A tryptophan on one of its helices, with acidic side chains nearby, is the most distinctive residue of this site on tellurite resistance protein TerB from Hyphomicrobiales. The binder is a 113-residue nanobody. All structures and binding outcomes here are computed, and none has been checked by experiment.

Target sequence: MGFAVEKSRTIISAMILGRKVTAQDVAWLRREVFADGEVTRESAEELFAVVRAGMSNAPEWTELFVELITDYVVWQSRPTGVVTDEEAEWLIGRADECKSLDALAALVNVLAEAHRAPQWFVTAVRARALQWPGVEAALRARA

Starting binder: QVQLQESGGGLVQAGGSLRLSCAASGNTFSLLMMGWYRQAPGKEREFVAAIKSYGRTFYADSVKGRFTISRDNAKNTVYLQMNSLKPEDTAVYYCASLKYGYWGQGTQVTVSS

Backbone model:
């Protein structure tokens, strides 16, 4: 376990405890923690914990969060480019715990980037988007 | 609207190399996630490689280590460098932006044994 991983846990712990995520924090996380692009289940859980904290974070946080969750679910899980039933169930569960536009944005982007996804997942994402008219319109244009 | 045009396909011996190009027109290319997909006769289309707008790349297991996807945003072009080609790589190759539903018309790659 490297130095950057231990330092990232300290920073992420503060964000989970309610410290607002700034654009500078996002730049640091990209450069020092996620430079190789690898996202573990453990990291993905921590990213969701930050979103669950409910802070009004910088817009760059939403971009990073959506990118990393999508990479984990779609691009790093096997088969590559495919949302599996197991990952879809996990993702929906974590998103439901958040009640957050960040989590919904991640669901929408996962669906948009995946080559294949379970039909129940497609339906579930669309149902959740109905509560947010701007997101629903974006999903309808894609269908 | 974005139009995608593949080129660079052809006939090559096993072990050889080809470089495919995909030229994009009519939109802001630098913002698109781009990918390569392939379809052999009688088979379903399969994912080959993807490149995010910011440059991160992903590959199907069957091509990892042999194929390299890249992009040149100044030329609005995506490339697929295919090395160590095998007969199993024989297919029509499509360039695409799945997020926006754009597809090229395809270019044939045939790898002879």

Residues are numbered sequentially along each chain, not by an antibody scheme. Every mutation is in the binder, and each step is compared with the current lead, the best design up to that point.

## Step 1: position 58

Problem: In CDR2, F58 rests against the target's tryptophan, W75. Is F58V worth making?

Solution: Probably not; binding is predicted to fall sharply. The variant has no reliable docked position, so its contacts cannot be read. Valine is likely too short to replace the broad contact between two aromatic rings. The starting design remains the lead.

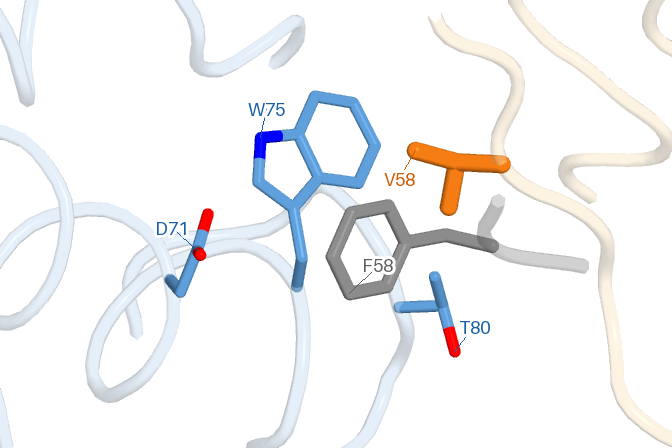
F58V near target D71, W75 and T80, with the old side chain gray, the new one orange and target residues blue. Only one of the repeated predictions is pictured each time, with dashes for its possible hydrogen bonds; the description keeps to bonds found in a majority of the models.

## Step 2: positions 98 and 101

Problem: In CDR3, L98 lies against target H115, while G101 makes no lasting contact. Does the L98I+G101R variant hold the target more tightly?

Solution: Seemingly yes; a firmer grip is predicted, and this becomes the current lead. I98 packs against target E113, and R101 hydrogen-bonds to the backbone of target L111 and A114. Arginine's reach and isoleucine's different branching may both help, though this step cannot separate them.

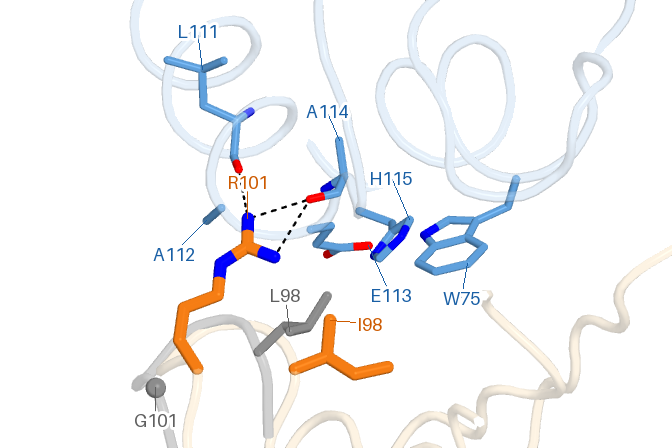
L98I+G101R beside target W75 and the stretch from L111 to H115.

## Step 3: positions 53 and 54

Problem: In CDR2, S53 has no stable partner and Y54 hydrogen-bonds to target E67. Suppose S53R+Y54R were present. Would this be a poorer binder?

Solution: No, a better one by prediction, and both mutations carry forward. R54 forms a salt bridge with target E67, despite sitting near the like-charged target R30, and binder K52 also reaches E67. R53 makes no consistent contact. Extra positive charge plausibly suits this acidic patch.

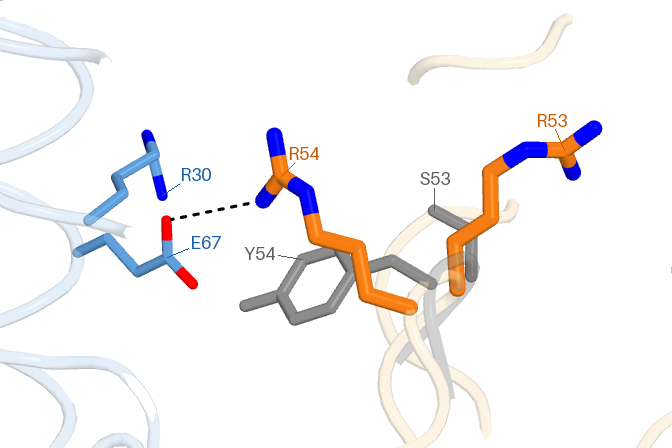
S53R+Y54R with target R30 and E67.

## Step 4: positions 50 and 101

Problem: A50 in CDR2 touches target W75, and R101 bonds to the target backbone. How does A50R+R101N affect recognition?

Solution: Predicted recognition suffers greatly, so the lead is unchanged. R50 still touches W75 and gains a salt bridge with target E113, but N101 loses the backbone bonds, and binder M33 and I98 leave W75. Crowding around the tryptophan and the shorter reach at 101 could each contribute.

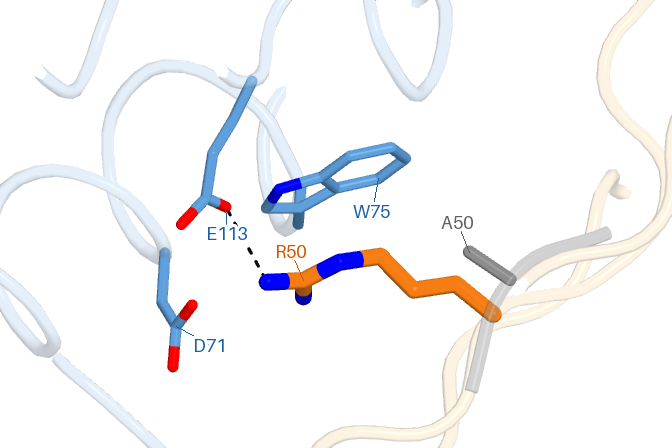
A50R among target D71, W75 and E113.

## Step 5: positions 52 and 56

Problem: In CDR2, K52 forms salt bridges with target E67 and D71. R56 pairs with target E38 and D71, and both touches target G37 and bonds to its backbone. Is K52F+R56N worthwhile?

Solution: Probably not; a steep drop in binding is predicted, and the pair is discarded. No dependable binding arrangement emerges. Removing two positive charges likely leaves the target's acidic cluster without its partners.

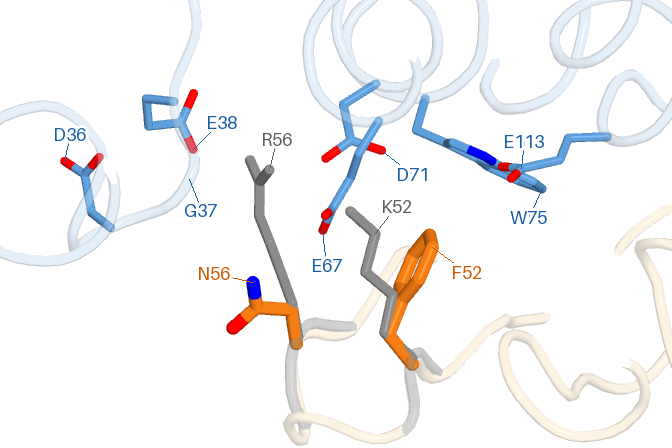
K52F+R56N laid onto the earlier design's pose, near target G37, E38, E67 and D71.

## Step 6: position 54

Problem: R54 pairs with target E67 and lies close to target R30. Does R54P tighten the hold?

Solution: Seemingly not; the modelled grip stays similar, and R54 is kept. Proline makes no lasting contact. Binder K52 switches from target E67 to E113, while binder K99 loses its E113 bridge and I98 leaves target W75. Perhaps relief from R30's repulsion offsets the lost attraction.

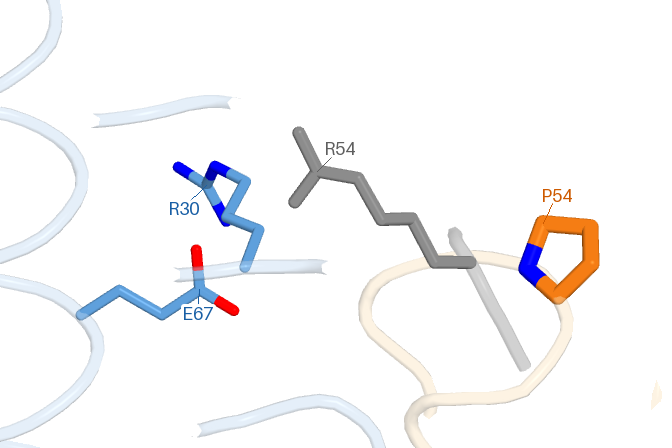
R54P beside target R30 and E67.

## Step 7: position 101

Problem: R101 hydrogen-bonds to the backbone of target L111 and A114. Would R101Y make a poorer binder?

Solution: Yes, a poorer one is predicted, so arginine stays. Tyrosine bonds to the backbone of target L111 and A112 instead. Binder R56 gains a hydrogen bond to target Q76, but K99 loses its bridge to target E113. Arginine's charged tip, with several hydrogen-bond donors, probably suits backbone carbonyls better than one hydroxyl does.

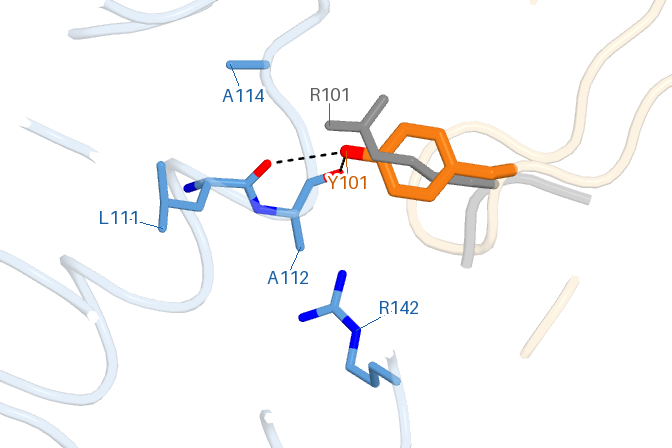
R101Y near target L111, A112, A114 and R142.

## Step 8: position 54

Problem: R54 sits between attraction to target E67 and repulsion from target R30. What does R54Q do to recognition?

Solution: Predicted recognition looks essentially the same, and the lead stands. Q54 has no regular partner, while binder F47 picks up target H115. With proline also tolerated, the R54 salt bridge appears dispensable. The gain in step 3 may therefore owe something to R53, or to losing the tyrosine.

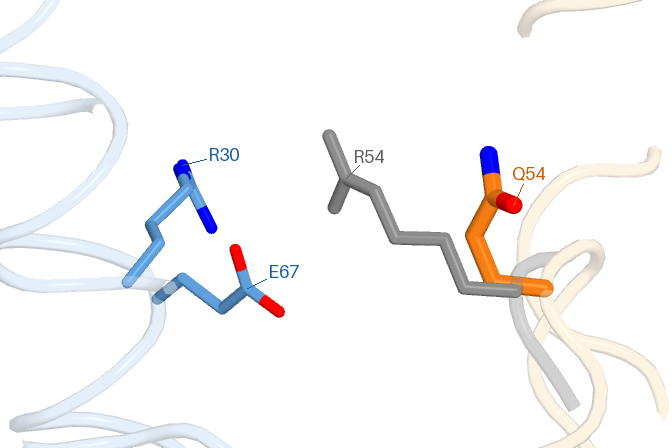
R54Q with target R30 and E67.

## Step 9: position 98

Problem: In the current lead, I98 nestles against target W75 and E113. Is the reversal I98L worth trying?

Solution: Probably not; binding is predicted to fall a long way, and I98 is retained. Leucine keeps W75 but loses E113, and binder framework residue R45 loses its backbone hydrogen bond to target H115. The two side chains are isomers, so shape is the likely cause: branching next to the backbone seems to fit this spot better.

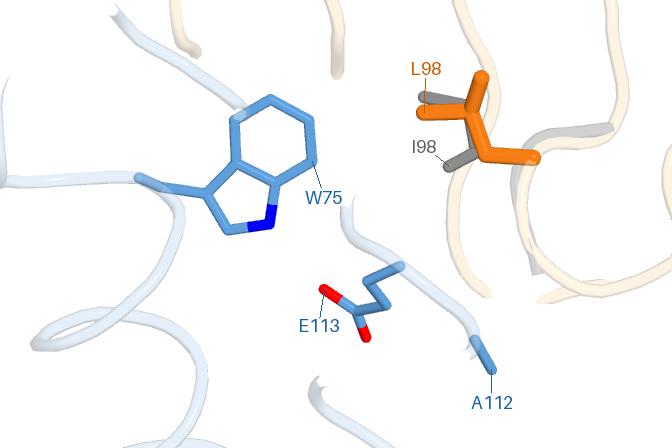
I98L against target W75, A112 and E113.

## Step 10: positions 98 and 101

Problem: I98 contacts target W75 and E113, and R101 bonds to target L111 and A114. Does I98L+R101G, which restores the original CDR3, grip more tightly?

Solution: Seemingly not; the computed grip loosens greatly, and the lead is kept. L98 touches only W75, and G101 has no stable contact. Backbone bonds from binder R45 to target H115 and binder Y59 to target T80 disappear. I98L is already very costly alone, so glycine's share is unclear.

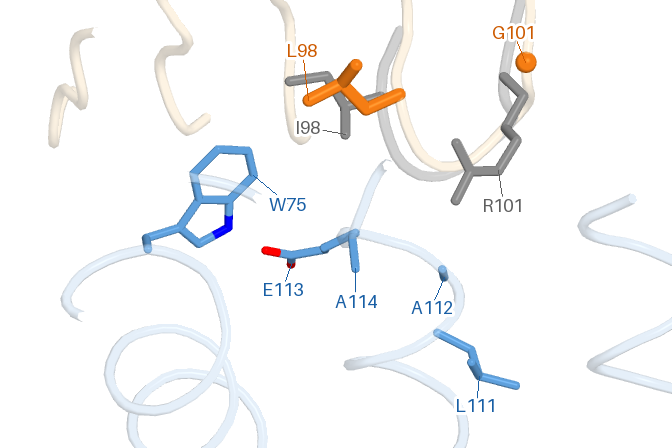
I98L+R101G near target W75, L111, E113 and A114.

## Step 11: positions 56 and 101

Problem: R56 engages target G37, E38 and D71, while R101 holds the backbone of target L111 and A114. Would the binder be poorer with R56N+R101G?

Solution: Yes, it is predicted to be poorer, and neither mutation is adopted. N56 only grazes G37, G101 has no lasting partner, and binder K99 loses its bridge to target E113. Both replacements probably lack the necessary reach and charge. The milder loss than in step 5, which shares R56N, suggests that K52F does considerable harm there.

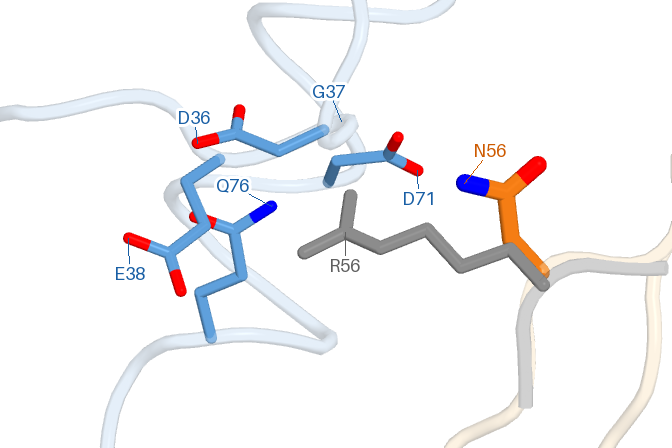
R56N near target G37, E38, D71 and Q76.

## Step 12: positions 52 and 54

Problem: K52 bridges to target E67 and D71, and R54 to E67. How does K52D+R54V change recognition?

Solution: Recognition suffers badly in the prediction, leaving the lead in place. Neither new residue holds a contact, and binder R56 leaves target G37 while gaining a bridge to E67. Since position 54 tolerates other changes, the likelier cause is aspartate at 52, a negative charge facing an acidic surface.

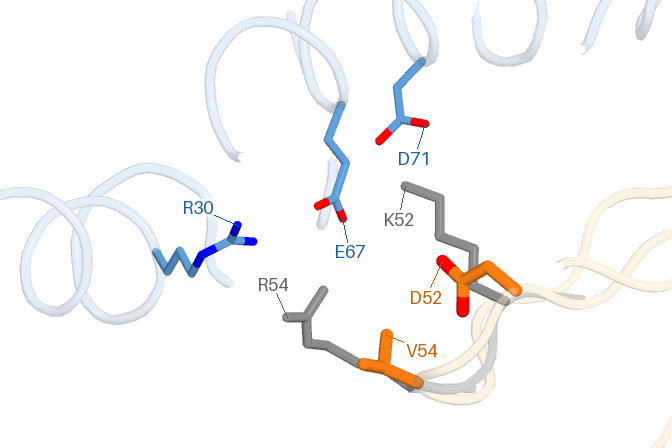
K52D+R54V with target R30, E67 and D71.

## Step 13: positions 99 and 101

Problem: In CDR3, K99 hydrogen-bonds to target N109 and forms a salt bridge with target E113, while R101 bonds to the target backbone. Is K99Y+R101W worth it?

Solution: Probably not; a large fall in binding is predicted, and the pair is set aside. Y99 hydrogen-bonds to N109 and E113, and W101 lies against target A114 and H115. However, two positive charges are gone, as are the backbone bonds from binder R45 and Y59. The added aromatic packing apparently cannot compensate.

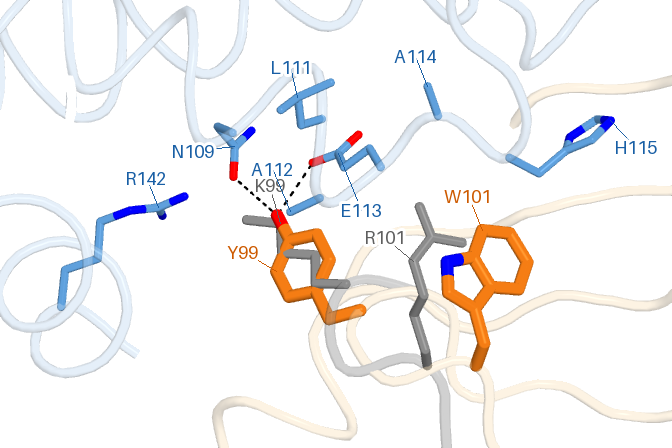
K99Y+R101W near target N109, E113, A114 and H115.

## Step 14: position 33

Problem: M33 in CDR1 leans on target W75. Does the M33S variant hold on more tightly?

Solution: Seemingly yes; its predicted grip improves, making it the current lead. Serine itself makes no lasting contact. Binder K52 now lies against W75 and bridges to target E113 in place of E67, while binder K99 gives up its E113 bridge and R54 touches target R30. The smaller residue may make room for K52, though the contacts only partly explain the gain.

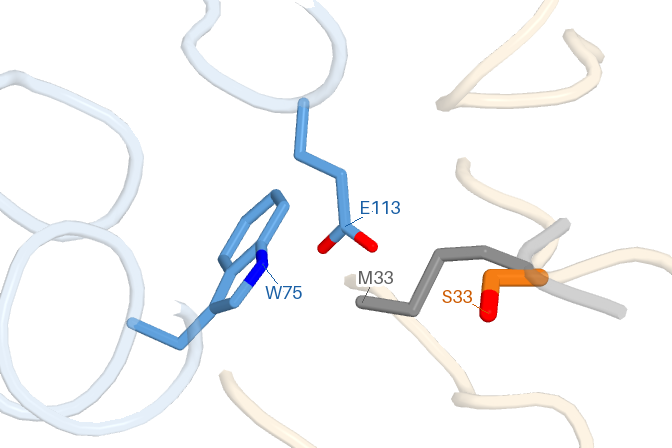
M33S beside target W75 and E113.

## Step 15: positions 53 and 56

Problem: In this lead, R53 forms a salt bridge with target E63, and R56 engages target G37, E38, D71 and Q76. Suppose R53K+R56Q were present. Would the binder be poorer?

Solution: Yes, weaker binding is expected, so both arginines stay. K53 only brushes target E63 and E67, and Q56 scarcely reaches D71. Binder Y100 gains backbone bonds to target E113 and H115, but R101 loses its bond to target A114. The lost salt bridges probably matter, though the blame cannot be divided between the mutations.

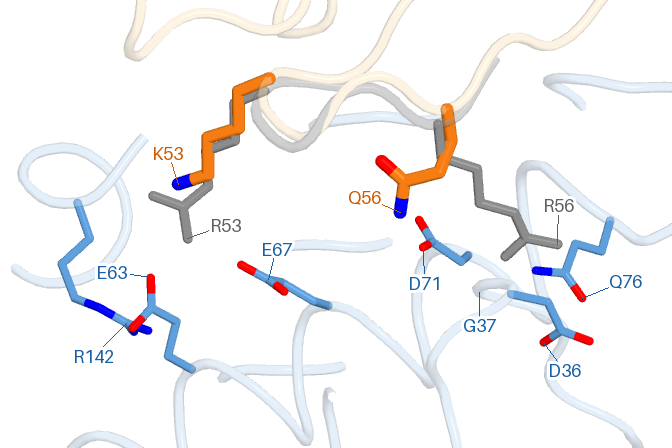
R53K+R56Q near target G37, E63, E67, D71 and Q76.

## Step 16: positions 52 and 56

Problem: K52 rests on target W75 and bridges to target D71 and E113, while R56 spans target G37, E38, D71 and Q76. What is the effect of K52R+R56T on recognition?

Solution: Predicted recognition suffers, and the lead is unchanged. R52 keeps both bridges but lies against target E67 instead of W75, and T56 hardly meets G37. Losing the R56 network is a plausible cause, although the shift at 52 may contribute.

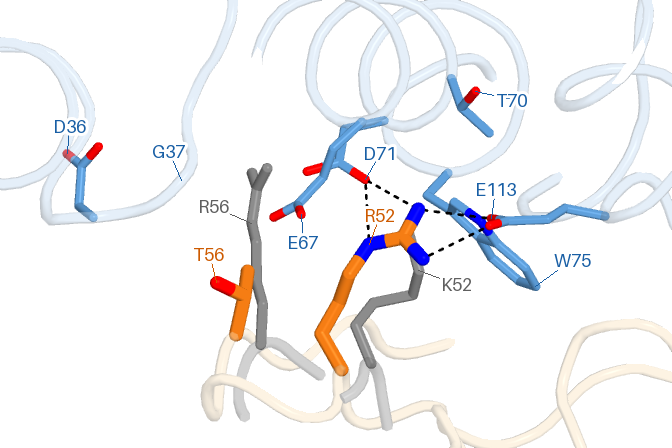
K52R+R56T among target G37, E67, D71, W75 and E113.

## What the target wants

The best design is the one from step 14, carrying M33S+S53R+Y54R+L98I+G101R. Its interface is modelled with confidence, and its predicted binding is far better than that of the starting design.

Final binder: QVQLQESGGGLVQAGGSLRLSCAASGNTFSLLSMGWYRQAPGKEREFVAAIKRRGRTFYADSVKGRFTISRDNAKNTVYLQMNSLKPEDTAVYYCASIKYRYWGQGTQVTVSS

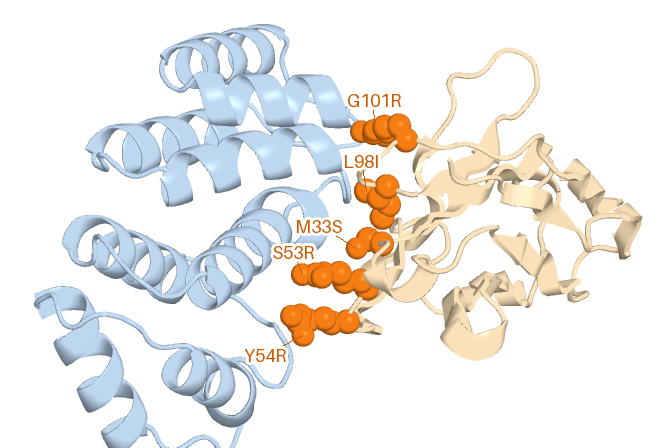
The whole final complex, with the target pale blue, the binder pale orange and side chains that differ from the start shown as orange spheres.

The predictions favor a close fit around target W75, supplied by binder F47, A50, K52, F58 and I98. They prefer an aromatic ring to valine at 58, isoleucine to leucine at 98, and a small serine to methionine at 33.

Around that core they favor long, positive side chains: binder K52 for target D71 and E113, R56 for target E38 and D71, and R101 for the target backbone at A114. Binder R53 pairs with target E63 and K99 with target N109, while position 54 tolerates arginine, glutamine or proline. The support for residues 50, 52, 53, 56 and 99 is less certain, because each is only ever changed in a pair.

The designs predicted to fare worse suggest avoiding bulk at 50, an acidic or aromatic residue at 52, shorter neutral residues at 56, and aromatic replacements for the positive charges of CDR3.